# Fitting a nanobody to a methionine sulfoxide reductase

How can one binder complement a surface that mixes oily, aromatic and charged side chains, most of them on loops? Burying nonpolar groups generally pays, while burying a charge is costly unless it finds a partner. That is the problem at this site on a bacterial peptide-methionine (R)-S-oxide reductase.

Target sequence: MTDNEWKNKLKPEEYDVLRKEGTERPNSSALNHEKRKGDYLCIGCDNKLFTSEMKFDSGTGWPSFYDYVPGALGFKTDFKIVIPRKEYHCANCGGHHGHVFKDGPEPTGLRYCNNGIVLKFIPRN

Starting nanobody: EVQLVESGGGLVQPGGSLRLSCAASGFHFPERAYSWVRQAPGKGLEWVATIEHNFVLDDYVDSVKGRFTISRDNAKKSLYLQMNSLRAEDTAVYYCARHSYLGMGKPYRGQGTLVTVSS

Predicted complex (target, then binder):
């Protein structure tokens, strides 16, 4: 999909995060407070990235997950703030989603910190 | 007031060693991850090493692996960088940096200490 096709498909704020690696402001996504059972999909391509069972309250102001759907994410090292961060993106469309940190809960010890504006929540009931 | 104060820089010959220290104050030291970053003359900032809050995980830029060791002492609220087998390309101002607790913000950086490696 071309960059123009992405701009046509996505709202400007979604495009800025998903395709240009922008970051939403903390506490800006309703998904911070989403507690229902369901699935979290990439807004760009509907690839299933996380389940509600992987979600936890991190206190950071961004939706947070301790694990991900196998095969759903790709990774790269990011030096935007000088120190390295492990960036992750949708494995299907390459859209940026966030960064993973080693300060998360059991069983993984990891925190996948996601921009909520690029997630689509599908309730399971 | 949050402060990070680096010390231990100086002039050293190639192959020599220095130990840098970073004294922290004004915040709860043990729950944070820390890094050393450096800026060579005329260059941008380069990440050198990171130590996580749990001491189990550390990481280094490839050019210093095997030569530099990052460590911390939570009781003394201090961060250290042991630098061995120094080379001319290690010449830089070295800064300690406290990682953002949220992981999305820029790290808080001290004033720096100059290391010069020269014959």

All structures and binding effects here are predicted by computation, not measured in a laboratory. Nanobody residues are numbered sequentially, and CDR1 to CDR3 are its variable loops. Each variant alters the best nanobody so far, called the parent sequence.

## 1. p.Tyr101Met/p.Gly103Met

In CDR3, Tyr101 grazes target Asp103 and Arg111, and Gly103 forms a backbone hydrogen bond with target Arg85. What happens when both become methionine?

Computed binding goes down, and no reliable pose emerges. A long side chain may not fit where glycine sits, though either substitution could be responsible.

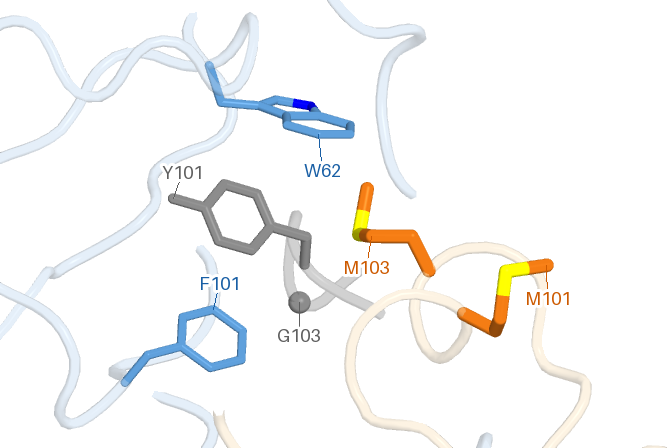
Substitutions p.Tyr101Met/p.Gly103Met on the parent pose near target Trp62 and Phe101, with old side chains gray, new ones orange and target residues blue. These views use one predicted model apiece and draw its polar contacts as dashes; the description keeps to bonds found in a majority of the models.

## 2. p.Gly105Pro

Gly105 of CDR3 only brushes target Ile81. How does proline fare there?

The calculation disfavors it and cannot place the binder with confidence. Since there is little contact to lose, the loop probably needs a backbone shape that glycine allows and proline does not.

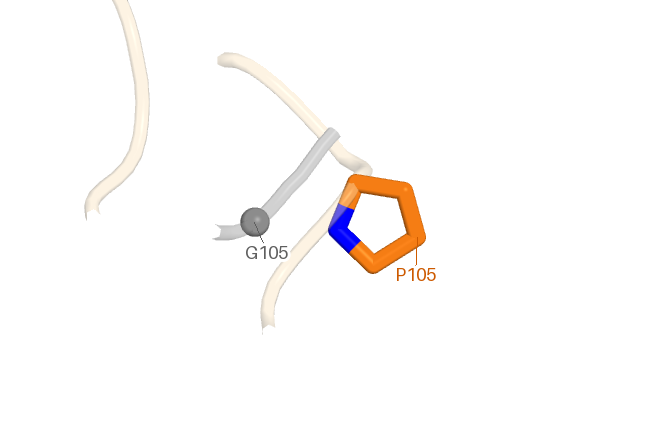
Substitution p.Gly105Pro, with no target residue near enough to draw.

## 3. p.Lys106Leu/p.Pro107Leu

In CDR3, Lys106 lightly touches target Ile81, while Pro107 rests against target Ile81 and Ile83. Do two leucines suit this nonpolar patch?

The pair is disfavored by the calculation, and its pose is uncertain. Leucine matches the patch chemically, so the cost may lie in losing the shape that proline imposes.

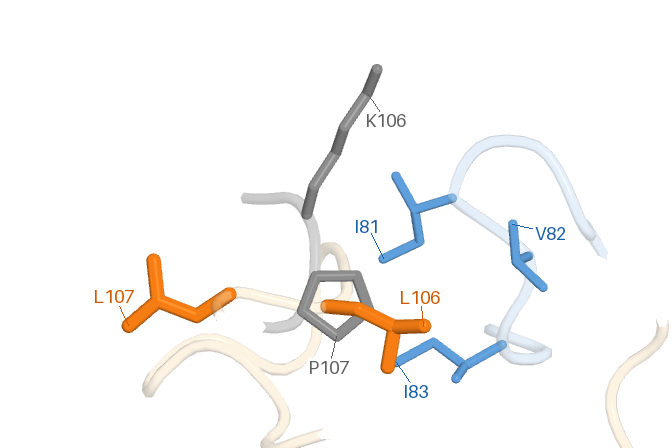
Substitutions p.Lys106Leu/p.Pro107Leu on the parent pose, beside target Ile81, Val82 and Ile83.

## 4. p.Leu57Glu/p.Gly103Ile

Leu57 of CDR2 lies against target Lys102, and binder Gly103 hydrogen-bonds to target Arg85. What do glutamate and isoleucine bring?

They lower computed binding. No dependable pose shows whether glutamate reaches the lysine, and branched isoleucine may crowd the space around position 103.

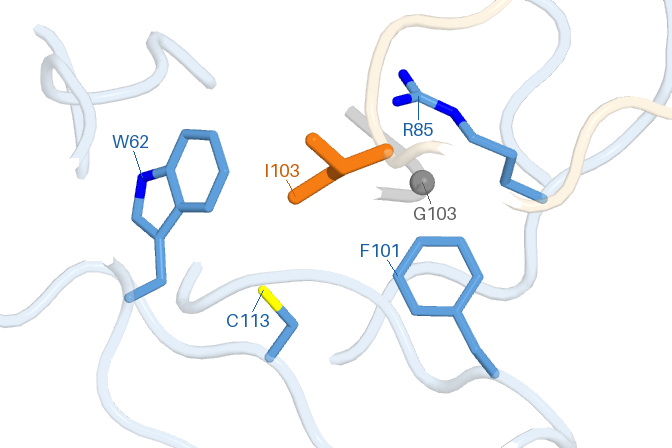
Substitution p.Gly103Ile among target Trp62, Arg85, Phe101 and Cys113.

## 5. p.Ser35Tyr/p.Met104Leu

Ser35 of CDR1 skims target Ile83, while Met104 of CDR3 contacts target Thr23, Trp62, Phe101 and Cys113. How do tyrosine and leucine compare?

Computed binding drops, leaving the contacts unresolved. Tyrosine could be too bulky, or leucine could lack methionine's flexible reach.

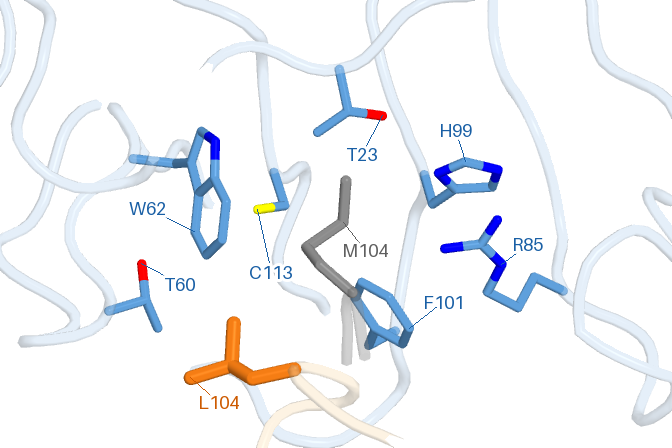
Substitution p.Met104Leu near target Thr23, Trp62, Phe101 and Cys113.

## 6. p.His99Tyr/p.Met104Ser

His99 of CDR3 leans on target Ile83, and binder Met104 meets target Thr23, Trp62, Phe101 and Cys113. What follows from enlarging the first and shrinking the second?

This variant is disfavored by the calculation and has no trustworthy pose. Small, polar serine plausibly gives up nonpolar contact, although tyrosine may contribute to the loss.

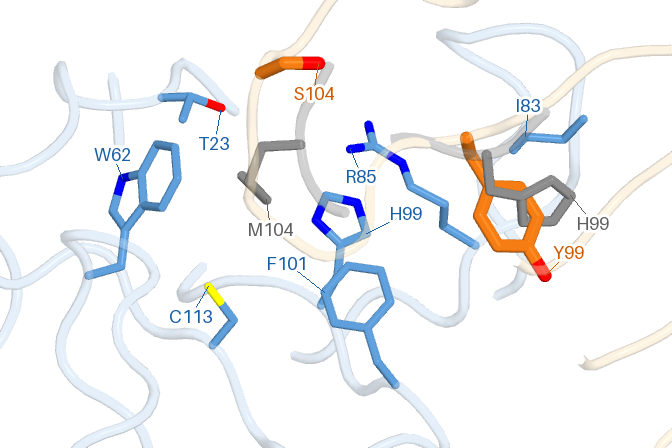
Substitutions p.His99Tyr/p.Met104Ser on the parent pose, near target Trp62, Ile83 and Phe101.

## 7. p.Leu57Arg

Binder Leu57 touches target Lys102. What does a positive charge do here?

Computed binding is essentially unchanged, so the parent sequence stays. Arg57 still lies against the lysine, bringing like charges close. Retained packing and screening by water may explain the tolerance.

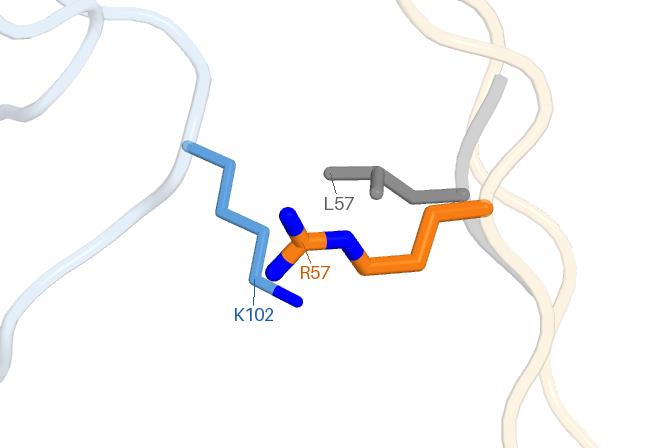
Substitution p.Leu57Arg beside target Lys102.

## 8. p.Tyr101Leu/p.Gly103Pro

Binder Tyr101 makes glancing contact with target Asp103 and Arg111, and binder Gly103 has its backbone bond to target Arg85. What about leucine and proline?

Computed binding goes up, and this variant becomes the parent sequence. Pro103 keeps the hydrogen bond and settles against target Trp62 and Cys113, while Leu101 touches as lightly as tyrosine does. Binder Ser35 and Trp47 gain packing with target Ile83 and Val82, respectively. Meanwhile, binder Leu102 leaves target Thr60, and binder Met104 leaves target Trp62 and Phe101.

Proline's compact ring probably adds nonpolar contact while holding the backbone in a suitable shape, but its effect cannot be separated from leucine's.

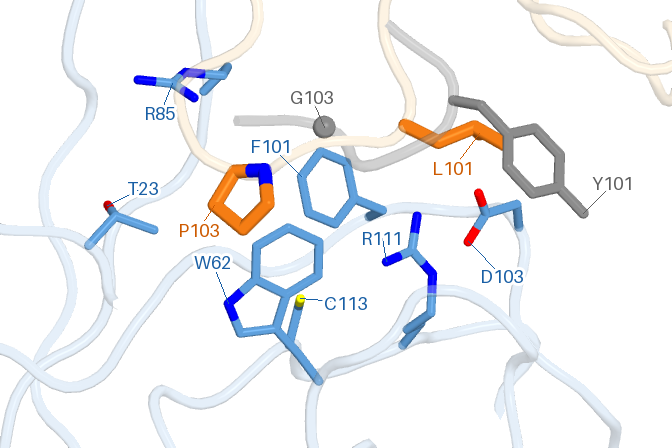
Substitutions p.Tyr101Leu/p.Gly103Pro near target Trp62, Arg85, Arg111 and Cys113, with the old binder overlaid on the new pose.

## 9. p.His99Asn/p.Pro103Gln

Binder His99 contacts target Ile83, and binder Pro103 engages target Trp62, Cys113 and Arg85. Can two amide side chains do the same work?

The calculation strongly disfavors them and settles on no clear pose. Both substitutions replace a ring with a polar amide, likely a poor partner for the nonpolar neighbors.

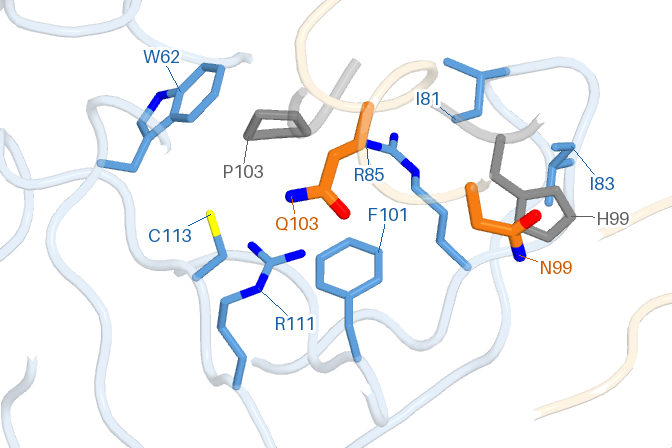
Substitutions p.His99Asn/p.Pro103Gln near target Trp62, Ile83, Arg85 and Cys113.

## 10. p.Pro103Glu/p.Met104Pro

Binder Pro103 sits on target Trp62 and Cys113, and binder Met104 on target Thr23. What if proline moves one place along and glutamate takes its seat?

Computed binding falls sharply, with no credible placement. Burying a charge beside tryptophan may be costly, and the shifted proline may bend the loop differently.

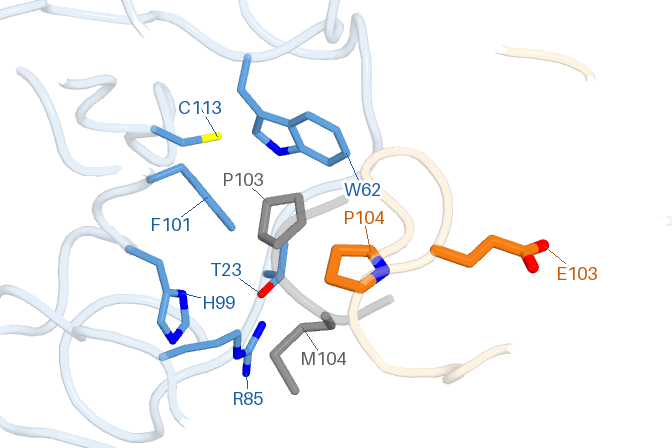
Substitutions p.Pro103Glu/p.Met104Pro on the parent pose, near target Thr23, Trp62 and Arg85.

## 11. p.Leu57Pro/p.Pro103Ala

Binder Leu57 meets target Lys102, while binder Pro103 meets target Trp62 and Cys113. How do proline and alanine perform in their places?

They are heavily disfavored by the calculation, and the pose is undetermined. Alanine is small and nonpolar but lacks the ring's constraint, which may matter. Proline could also distort CDR2.

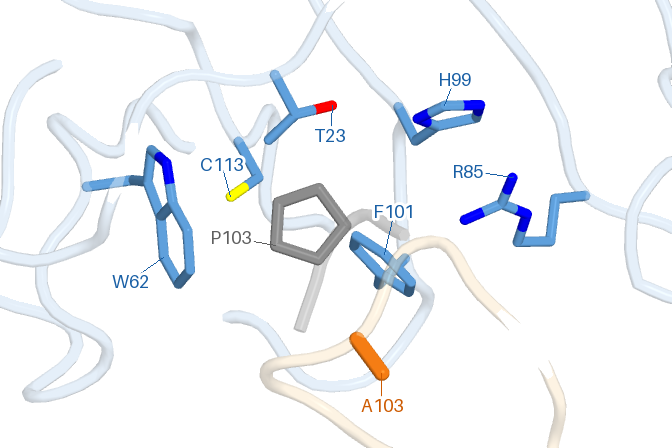
Substitution p.Pro103Ala on the parent pose, near target Trp62, Arg85 and Cys113.

## 12. p.His99Leu/p.Met104Pro

Binder His99 rests on target Ile83, and binder Met104 on target Thr23. What is the effect of leucine and proline here?

Computed binding goes far down, and no contacts can be assigned reliably. Consecutive prolines at 103 and 104 might strain CDR3, or leucine might fit less well than histidine's flat ring.

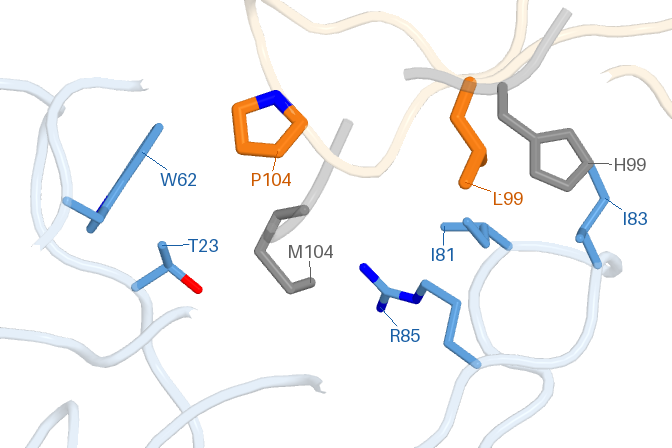
Substitutions p.His99Leu/p.Met104Pro on the parent pose, near target Thr23, Trp62 and Ile83.

## 13. p.Ala33Glu

Ala33 of CDR1 has no consistent contact with the target. Does glutamate make a difference?

The calculation favors it, and it joins the parent sequence. Glu33 forms a salt bridge with target Lys102, as does binder Glu52. Binder Trp47 gains target Phe79 and binder Leu102 regains target Thr60, while binder His53 loses target Asp103. This substitution alone accounts for the gain, most likely through charge pairing with the lysine.

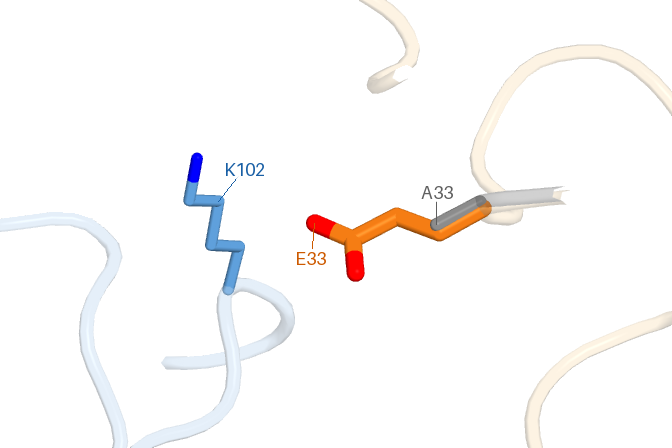
Substitution p.Ala33Glu beside target Lys102, with the old binder overlaid on the new pose.

## 14. p.His99Leu/p.Pro103Gln

Binder His99 touches target Ile83. Binder Pro103 now lies against target Trp62, Phe101 and Cys113, still bonded to target Arg85. How do leucine and glutamine fare in this background?

Computed binding drops steeply, without a convincing pose. Losing proline's fit is a plausible cause, but so is losing histidine's.

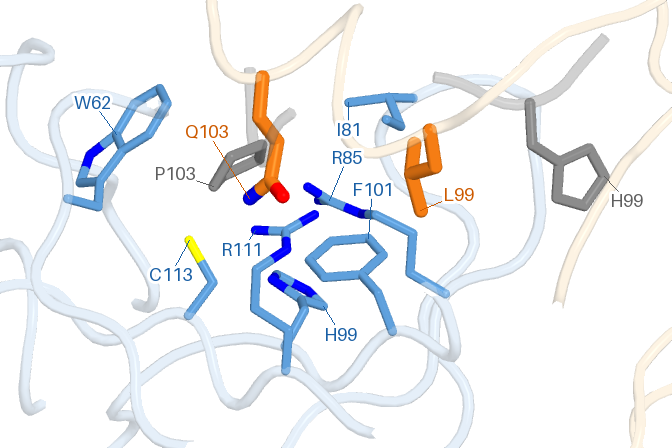
Substitutions p.His99Leu/p.Pro103Gln near target Trp62, Ile81, Phe101 and Cys113.

## 15. p.His53Asn/p.Ser100Pro

His53 of CDR2 now lacks a stable target contact, and Ser100 of CDR3 just reaches target Phe101. What do asparagine and proline change?

This pair is strongly favored by the calculation and is carried forward. Pro100 nestles against target Ile81, and binder His99 adds contact with target Pro84. Asn53 finds no steady partner. Proline may both add packing and preorganize CDR3, though an indirect contribution from asparagine remains possible.

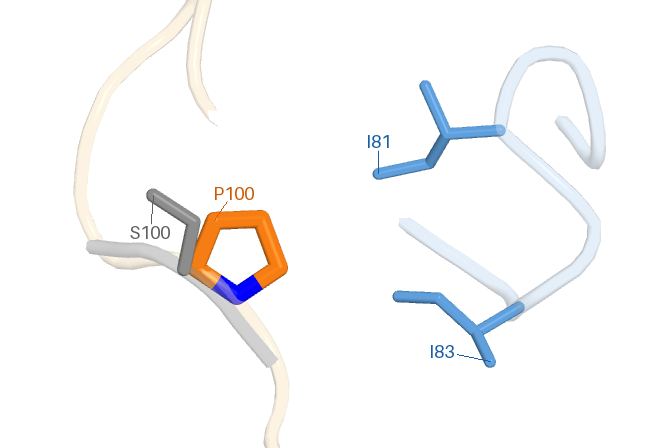
Substitution p.Ser100Pro beside target Ile81 and Ile83.

## 16. p.Glu33Asp/p.Leu102Gly

Binder Glu33 pairs with target Lys102, and Leu102 of CDR3 covers target Thr60 and Trp62. What happens when both are shortened?

Computed binding goes down markedly. Asp33 has no lasting target contact, and Gly102 merely brushes target Phe101. Aspartate keeps the charge but seems too short for the salt bridge, while glycine removes a nonpolar side chain. Either loss could dominate.

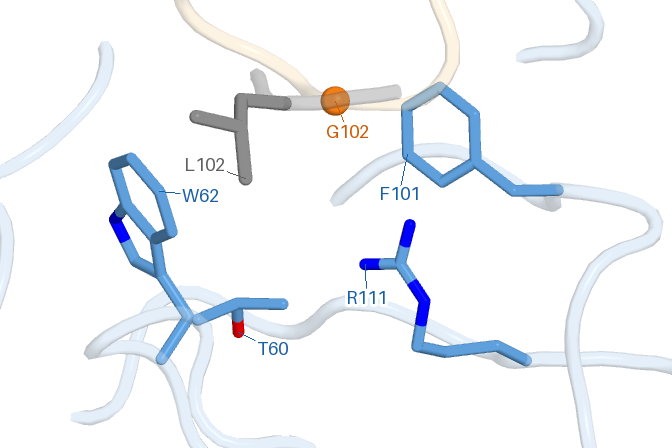
Substitution p.Leu102Gly near target Thr60, Trp62, Phe101 and Arg111.

## 17. p.Leu101Ser/p.Pro107Arg

Binder Leu101 now presses on target Asp103 and forms a backbone hydrogen bond with target Arg111. Binder Pro107 spans target Ile81 and Ile83. How do serine and arginine compare?

The calculation disfavors them by a wide margin. Ser101 keeps the hydrogen bond but loses the packing, and Arg107 retains only target Ile83. The salt bridge from binder Glu33 to target Lys102 also disappears, suggesting that looser CDR3 packing shifts the wider interface.

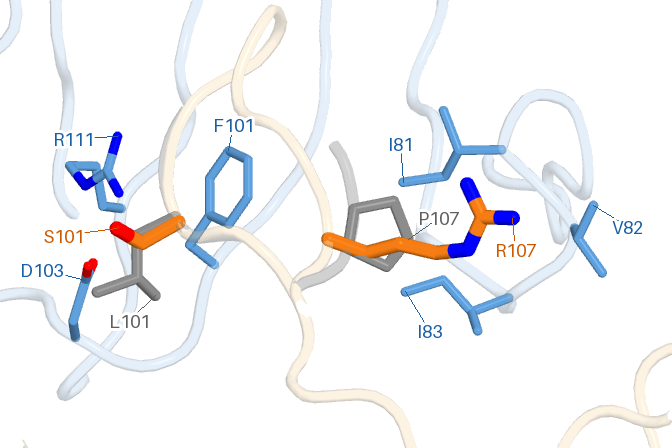
Substitutions p.Leu101Ser/p.Pro107Arg near target Ile81, Ile83, Asp103 and Arg111.

## What this target wants from a binder

The best design is variant 15, with computed binding far above the start. It carries p.Ala33Glu/p.His53Asn/p.Ser100Pro/p.Tyr101Leu/p.Gly103Pro.

Final nanobody: EVQLVESGGGLVQPGGSLRLSCAASGFHFPEREYSWVRQAPGKGLEWVATIENNFVLDDYVDSVKGRFTISRDNAKKSLYLQMNSLRAEDTAVYYCARHPLLPMGKPYRGQGTLVTVSS

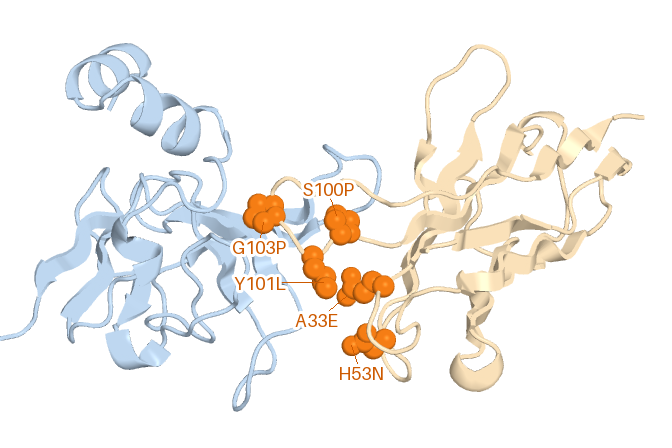
The final complex, with the target pale blue, the binder pale orange and side chains that differ from the start as orange spheres.

The predictions favor a largely nonpolar, proline-rich CDR3. Binder Pro103 fits against target Trp62, Phe101 and Cys113 while keeping a backbone bond with target Arg85. Its neighbors supply larger nonpolar side chains: Leu101 for target Asp103, Leu102 for target Thr60 and Trp62, and Met104 for target Thr23, Arg25 and Trp62.

The target's oily loop from Phe79 to Pro84 is met by the rings of binder His99, Pro100 and Pro107, along with small Ser35. Framework Val37, Leu45 and Trp47, which are never varied, complete that surface. Opposite target Lys102, the predictions favor an acid with glutamate's reach at binder position 33, joined by binder Glu52. Binder position 57 accepts leucine or arginine.

The predictions argue against proline at binder position 105. They also disfavor variants that replace binder His99, Pro103, Met104 or Pro107, enlarge Ser35, or shorten Glu33, Leu101 or Leu102. Those warnings come from paired substitutions, so each is less certain for a single position than for the pair.